Biochemist: A phenylalanine on one of the target's helices sits among residues from the nanobody's framework, CDR1 and CDR3. That target is an archaeal NIF system FeS cluster assembly NifU C-terminal domain-containing protein.

Its sequence is: MVDKQTILDSVGPVQAVLDAHDGIVNVMDTTDGVIMISLEGGCTGCSATPMTAMQIYYSLMKLEDVKDVIFANGELPAYMRAFIDDKLDGE

The starting nanobody is: QLQLVESGGGLVQAGGSMRLSCAASGNIEFIEVGWHRQAPGKQRELVAKIFDRTTDYADSVKGRFTISRDNTKNTVYLQMNSLKVEDTAVYYCAAGLEDDRPWYWGQGTQVTVSS

Predicted starting complex, target first:
């Protein structure tokens, strides 16, 4: 079981980027290692949102107790998830 | 797996122009794509990169080279003008996350600038 504090610590570097865009990472659920995220704030629905989602996905999927990361509002398009998954598989 | 295929290289006289193309096997809209080059006996160096609408260039090519992207074709271009003999190298297309080391590389295309 992964707690919210571990998740928040892991996205700290991403939060600096979000601060530049007035964005907020909302951790909605962590049940069974499936982390549900929404990105809220100034860049909601803008082109920076998918880039931020990629960074969060990459950072969190490296954590041992995280089994999946789901973006509640579709912030991470399927092709970008696949791009990250290929990288993670190669590590 | 993202695949990158370079084309457009060849022989050109100094002062000439050449355009390289990098065709990607998938969508590159939110991916950083760049051109790197490696001359014989030298380390591979960044030439130009593009992420979203932002471009960056090595000092040695500023004003002479232009990187651009056509997302409808998943293709990145490098327009090289005012070519010099020292631009002779194998040019590689590379892709990754913004401001990260490239994760994927093409096979390279040779550019030879003769005097």
């Amino acid at each position: 079981m992964v707690d919210k504090q571990t998740i928040l610590d892991s996205v700290g570097p991403v939060q600096a980027v979000l601060d530049a865009h007035d964005g907020i990472v909302n951790v909605m659920d962590t049940t069974d290692g499936v982390i549900m995220i929404s990105l809220e704030g100034g860049c909601t629905g803008c082109s920076a949102t998918p880039m931020t989602a990629m960074q969060i996905y990459y950072s969190l999927m490296k954590l041992e107790d995280v089994k999946d990361v789901i973006f509640a509002n579709g912030e991470l398009p399927a092709y970008m998830r696949a791009f990250i998954d290929d990288k993670l598989d190669g590590e | 797996q993202l695949q990158l295929v370079e084309s457009g290289g060849g022989l050109v006289q100094a002062g000439g122009s050449m355009r390289l193309s990098c065709a990607a096997s998938g969508n590159i809209e939110f991916i950083e794509v760049g051109w790197h080059r490696q001359a014989p006996g030298k380390q591979r160096e960044l030439v130009a990169k593009i992420f979203d609408r932002t471009t960056d260039y090595a000092d040695s090519v500023k004003g002479r080279f232009t990187i651009s992207r056509d997302n409808t074709k998943n293709t990145v271009y490098l327009q090289m003008n005012s070519l010099k003999v020292e631009d002779t190298a194998v040019y590689y297309c590379a892709a990754g996350l913004e401001d990260d080391r490239p994760w994927y590389w093409g096979q390279g295309t040779q550019v030879t600038v003769s005097s």

Structural biologist: The structures and binding outcomes are all computational estimates, and none is measured. Numbering runs sequentially along each chain, without an antibody scheme.

Biochemist: The binder's Trp103, in CDR3, lies against target Tyr58, Phe83, Ile84 and Lys87. Should I prioritize p.Trp103Asp?

Structural biologist: No, predicted binding falls, so the start remains the current lead. This candidate can't be placed reliably, but a small, charged side chain probably can't cover that largely hydrophobic surface as an indole does.

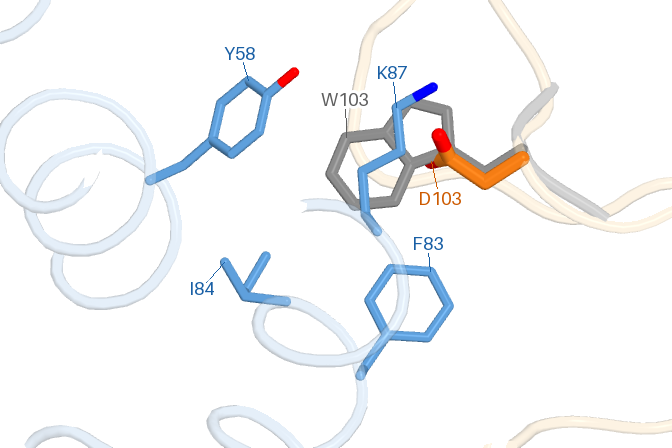
Binder p.Trp103Asp, overlaid on the earlier pose, with the old side chain gray, the new one orange, and target Tyr58, Phe83, Ile84 and Lys87 blue. The close-ups each come from a single predicted structure, whose polar contacts are dashed; only those that persist from model to model count as bonds in the text.

Biochemist: In CDR1, Glu32 has no steady partner, while CDR3's Leu97 touches target Met54, Phe83 and Ile84. How would you classify p.Glu32Tyr with p.Leu97Ile?

Structural biologist: Neutral in the prediction, so the pair isn't kept. Tyr32 reaches target Met51, and Ile97 adds target Met51 and Gln55. Binder Asp52 gains a hydrogen bond to target Ser47, while binder Phe30 leaves Met51. These contacts don't explain the lack of benefit.

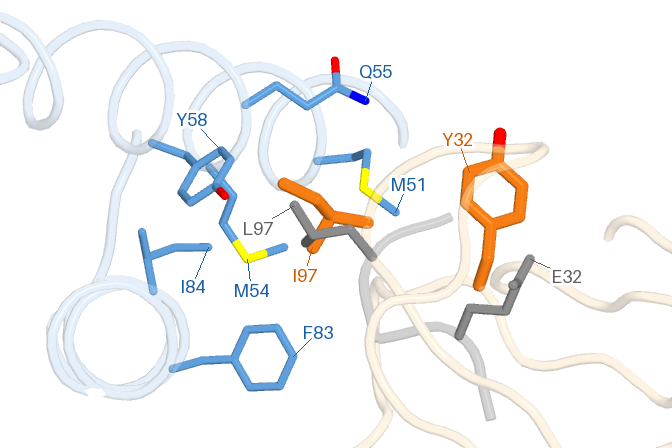
Binder p.Leu97Ile and p.Glu32Tyr with target Met51, Met54, Gln55, Tyr58, Phe83 and Ile84.

Biochemist: The binder's Phe51, in CDR2, rests on the target's Met51. Does a candidate combining p.Phe51Leu with p.Leu97Ile hold on more tightly?

Structural biologist: Seemingly yes, as modelled, and it becomes the current lead. Leu51 keeps the methionine contact, and Ile97 adds target Gln55. Hydrogen bonds form from binder Asp52 to target Ser47 and from binder Glu29's backbone to target Tyr79. The aliphatic pair may fit better, but neither replacement can take sole credit.

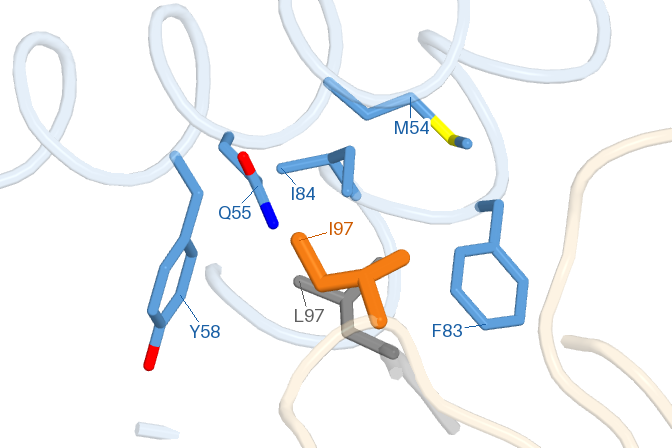
Binder p.Leu97Ile with target Met54, Gln55, Tyr58, Phe83 and Ile84.

Biochemist: With Leu51 now against target Met51, does p.Leu51Glu strengthen the hold?

Structural biologist: No, computed binding gets weaker, and leucine stays. There is no trustworthy pose, though a carboxylate is probably costly to strip of water beside a methionine.

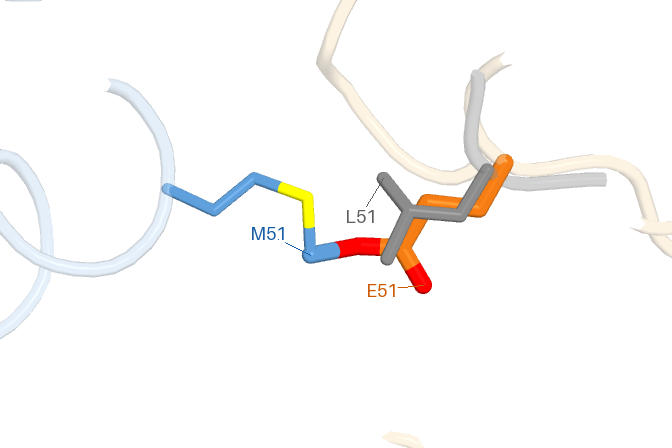
Binder p.Leu51Glu beside target Met51.

Biochemist: The binder's Glu32 still lacks a steady contact. Should I prioritize p.Glu32Tyr alone?

Structural biologist: Yes, predicted binding rises, and it joins the current lead. Binder Tyr32 and Ile97 both gain target Met51, and Ile97's backbone hydrogen-bonds to target Gln55, although hydrogen bonds to target Tyr79 and Lys87 go. An uncharged neighbour may suit the methionine better. Given the earlier neutral pairing, the benefit seems to depend on context.

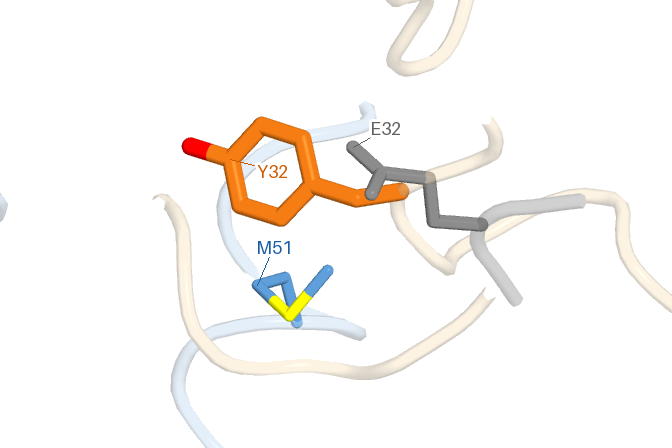
Binder p.Glu32Tyr beside target Met51.

Biochemist: Asn27, in CDR1, leans on target Tyr79. Is p.Asn27Ala affinity-enhancing, affinity-reducing or neutral?

Structural biologist: Affinity-enhancing, by prediction, so it carries forward. Ala27 makes no lasting contact, but binder Phe30 trades target Pro50 for Met54, Tyr79 and Phe83. Binder Leu2 loses Phe83, and binder Ile31 loses Met54. The smaller residue may let the loop seat its phenylalanine against the helices.

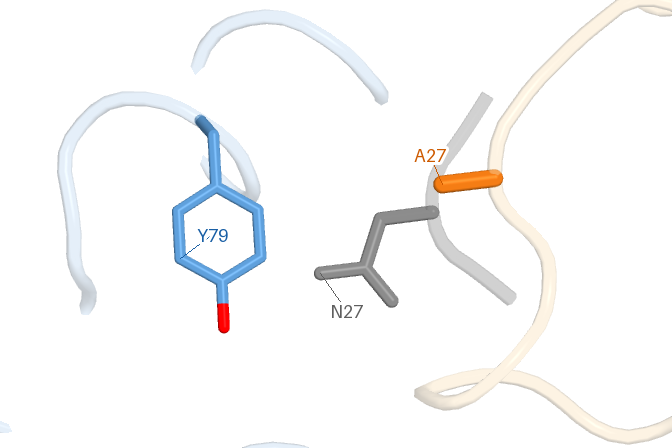
Binder p.Asn27Ala beside target Tyr79.

Biochemist: CDR3's Tyr104 sits against target Phe83. Does the p.Tyr104Glu candidate grip more tightly?

Structural biologist: Seemingly not; its modelled grip loosens greatly, so tyrosine stays. No dependable pose emerges, but an acid is presumably a poor substitute for a ring against phenylalanine.

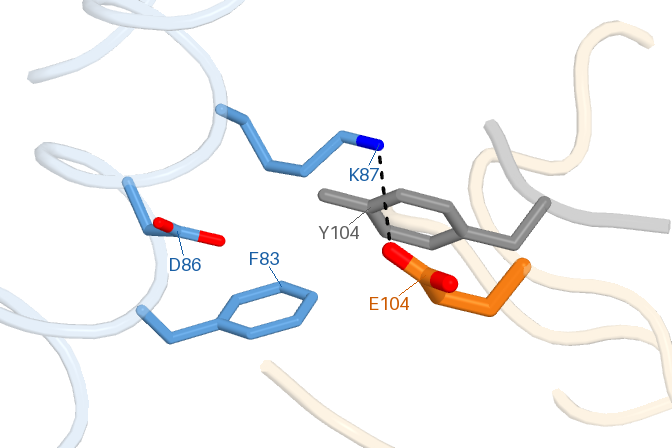
Binder p.Tyr104Glu with target Phe83, Asp86 and Lys87.

Biochemist: Asp52, in CDR2, touches target Ser47 and hydrogen-bonds to it. Does p.Asp52Met strengthen binding?

Structural biologist: No, it is predicted to be far weaker, and aspartate stays. Met52 still touches the serine, without the hydrogen bond. Binder Phe30 slips from target Met54 and Phe83, and binder Gln1 loses a hydrogen bond to target Asp86's backbone. This target loop probably prefers a short, polar partner.

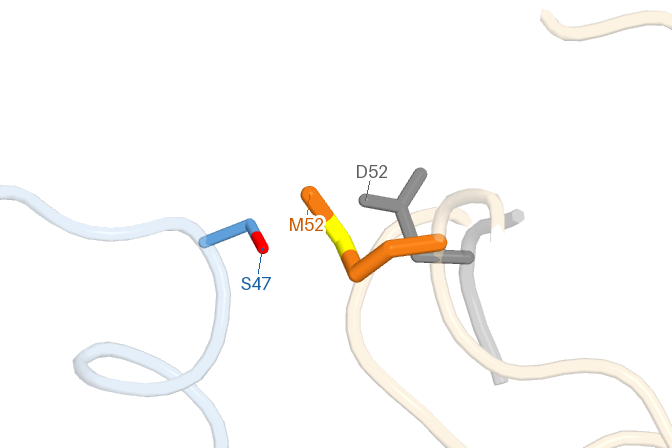
Binder p.Asp52Met beside target Ser47.

Biochemist: CDR1's Glu29 now has no stable contact. Is p.Glu29Ser worth prioritizing?

Structural biologist: Yes, expected binding rises, making this the current lead. Ser29 has no steady partner either, but binder Leu2 regains target Phe83. The effect may be indirect, through loop shape or charge; the contacts don't settle it.

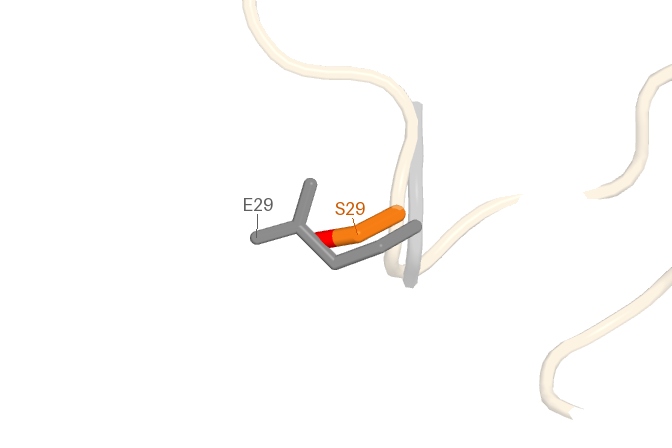
Binder p.Glu29Ser, with no target residue near enough to draw.

Biochemist: Binder Tyr32 rests on target Met51. How does p.Tyr32Phe classify?

Structural biologist: Neutral for computed affinity, so tyrosine stays. Phenylalanine makes the same contact, suggesting that the hydroxyl contributes little.

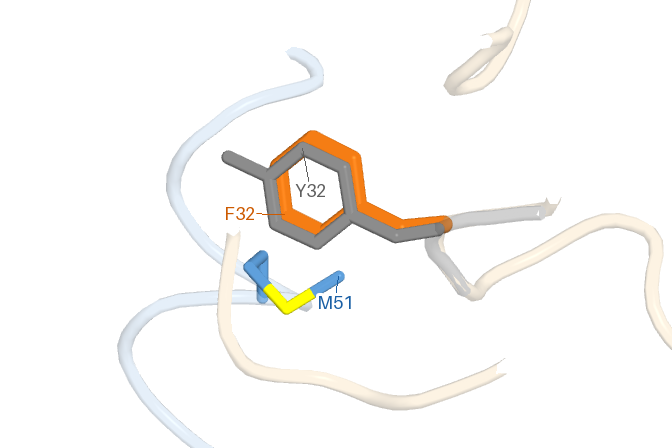
Binder p.Tyr32Phe beside target Met51.

Biochemist: Take the same replacement at binder Tyr104, against target Phe83. Does p.Tyr104Phe hold on more tightly?

Structural biologist: Seemingly not; the predicted grip loosens, and it isn't kept. Phe104 touches target Phe83 and Lys87, while binder Leu2 loses Phe83. A ring alone appears insufficient, though the current lead shows no hydrogen bond from that hydroxyl to the target to explain why.

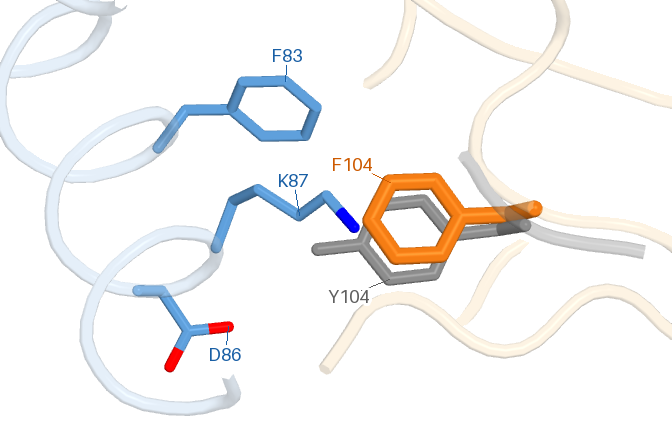
Binder p.Tyr104Phe with target Phe83, Asp86 and Lys87.

Biochemist: Binder Ile97 nestles among target Met51, Met54, Gln55, Tyr58 and Ile84, with its backbone bonded to Gln55. Does p.Ile97Thr strengthen the hold?

Structural biologist: No, modelled binding gets much weaker, so isoleucine stays. Thr97 keeps only the methionines. Binder Leu2 and Tyr104 gain hydrogen bonds around target Asp86 and Lys87, apparently without compensating. Threonine is branched like isoleucine, but probably too small and polar here.

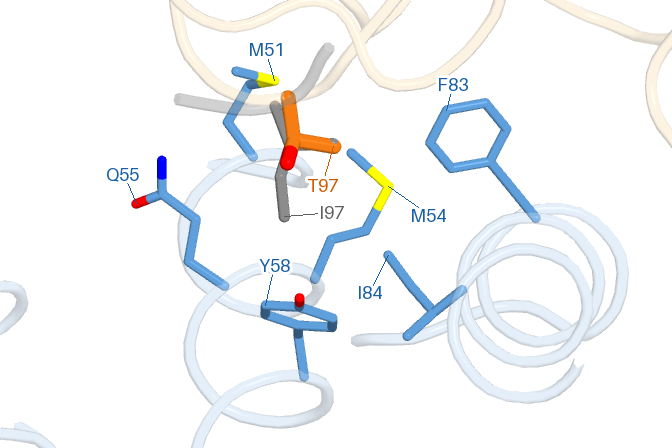
Binder p.Ile97Thr with target Met51, Met54, Gln55, Tyr58, Phe83 and Ile84.

Biochemist: Back to binder Tyr32, on target Met51. Should I prioritize p.Tyr32Ser?

Structural biologist: No particular reason; predicted binding is about unchanged, and the current lead stands. Ser32 only grazes the methionine, while binder Asp52 settles against target Ser47. Since serine and phenylalanine both serve, the earlier gain here may owe more to removing glutamate than to adding a ring.

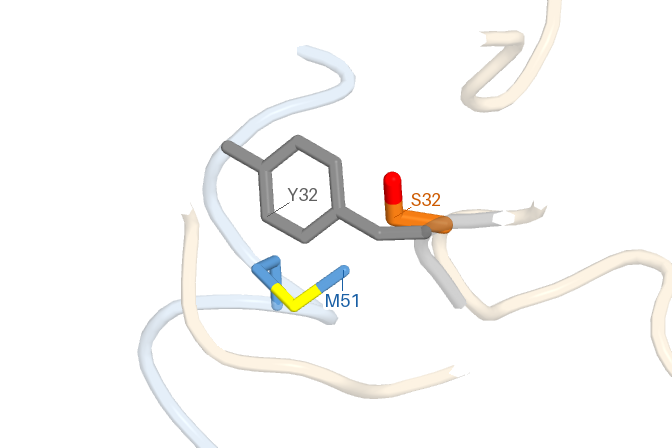
Binder p.Tyr32Ser beside target Met51.

Biochemist: How would you classify p.Ile97Met, where isoleucine meets that patch around target Met54 and Tyr58?

Structural biologist: Strongly affinity-reducing in the prediction, so it is set aside. The candidate's placement is too uncertain to give contacts. Methionine is hydrophobic but longer, unbranched and flexible, so shape probably matters too.

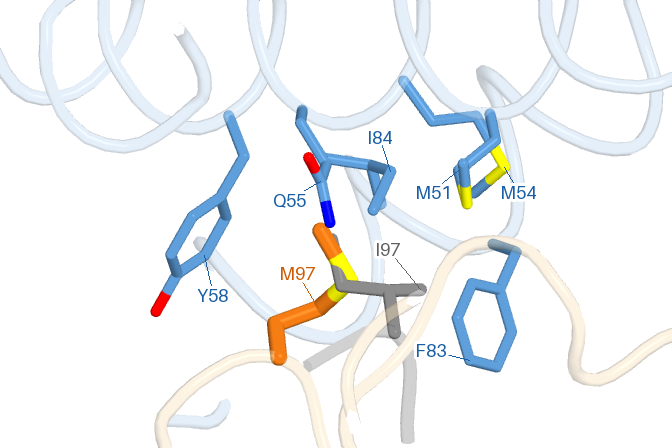
Binder p.Ile97Met with target Met51, Met54, Gln55, Tyr58, Phe83 and Ile84.

Biochemist: Binder Trp103 still covers target Tyr58, Phe83, Ile84 and Lys87. Does p.Trp103Asp tighten the grip in this background?

Structural biologist: Seemingly not; the computed grip loosens sharply, and tryptophan stays. Asp103 forms a salt bridge with Lys87 but abandons the other partners. Binder Tyr32 and Ile97 also lose target Met51, and binder Leu2 loses Phe83. An ion pair apparently can't replace broad nonpolar coverage.

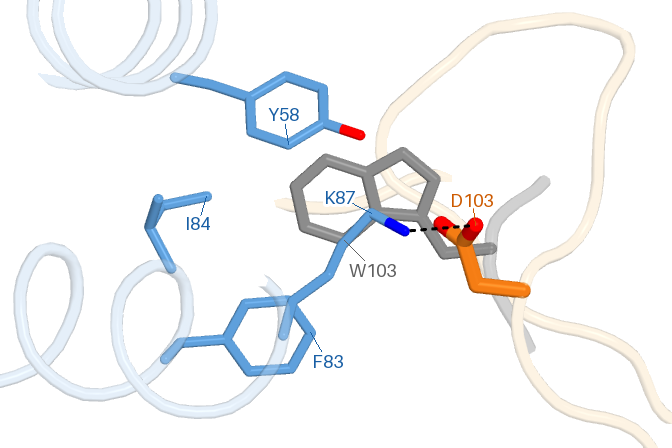
Binder p.Trp103Asp with target Tyr58, Phe83, Ile84 and Lys87.

Biochemist: Binder Leu51 touches target Met51. Does reverting it, with p.Leu51Phe, strengthen binding?

Structural biologist: No, predicted binding stays roughly where it is, and leucine remains. Phenylalanine meets the same methionine, and binder Asp52 gains a hydrogen bond to target Ser47. Either hydrophobic residue seems acceptable in this background.

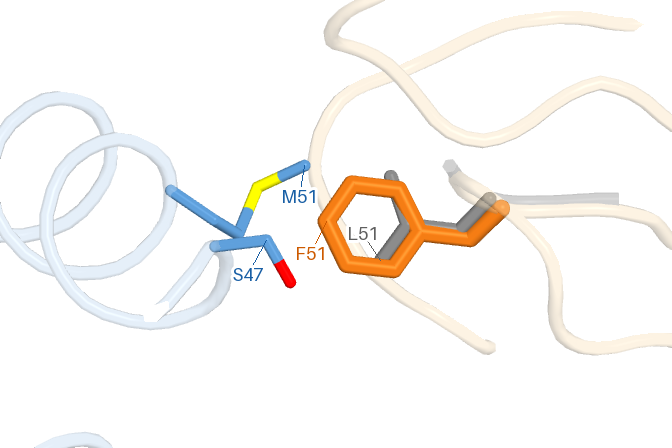
Binder p.Leu51Phe with target Ser47 and Met51.

Biochemist: Which candidate ranks best overall?

Structural biologist: The one carrying p.Asn27Ala, p.Glu29Ser, p.Glu32Tyr, p.Phe51Leu and p.Leu97Ile. Its predicted binding is far better than the start's, with moderate confidence in the modelled interface.

Its sequence is: QLQLVESGGGLVQAGGSMRLSCAASGAISFIYVGWHRQAPGKQRELVAKILDRTTDYADSVKGRFTISRDNTKNTVYLQMNSLKVEDTAVYYCAAGIEDDRPWYWGQGTQVTVSS

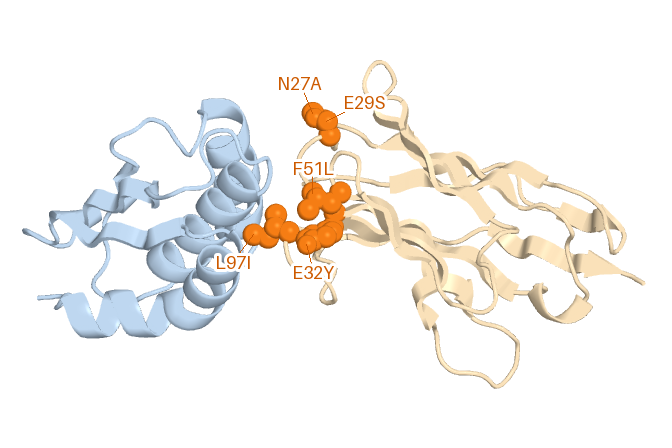
The whole final complex, with the target pale blue, the binder pale orange and side chains that differ from the start as orange spheres.

Biochemist: So what does this target want from a binder?

Structural biologist: The predictions favor nonpolar coverage of its helical face, around Met51, Met54, Tyr58, Phe83 and Ile84. CDR3 carries much of that, with branched isoleucine at 97, broad tryptophan at 103 and tyrosine, hydroxyl included, at 104. Binder Phe30 also lies on this face, though no replacement tests it.

Elsewhere on the binder, they favor leucine or phenylalanine at 51, aspartate over methionine at 52, an uncharged residue at 32 and small residues at 27 and 29. They argue against acids at 51, 103 and 104, and against either threonine or methionine at 97.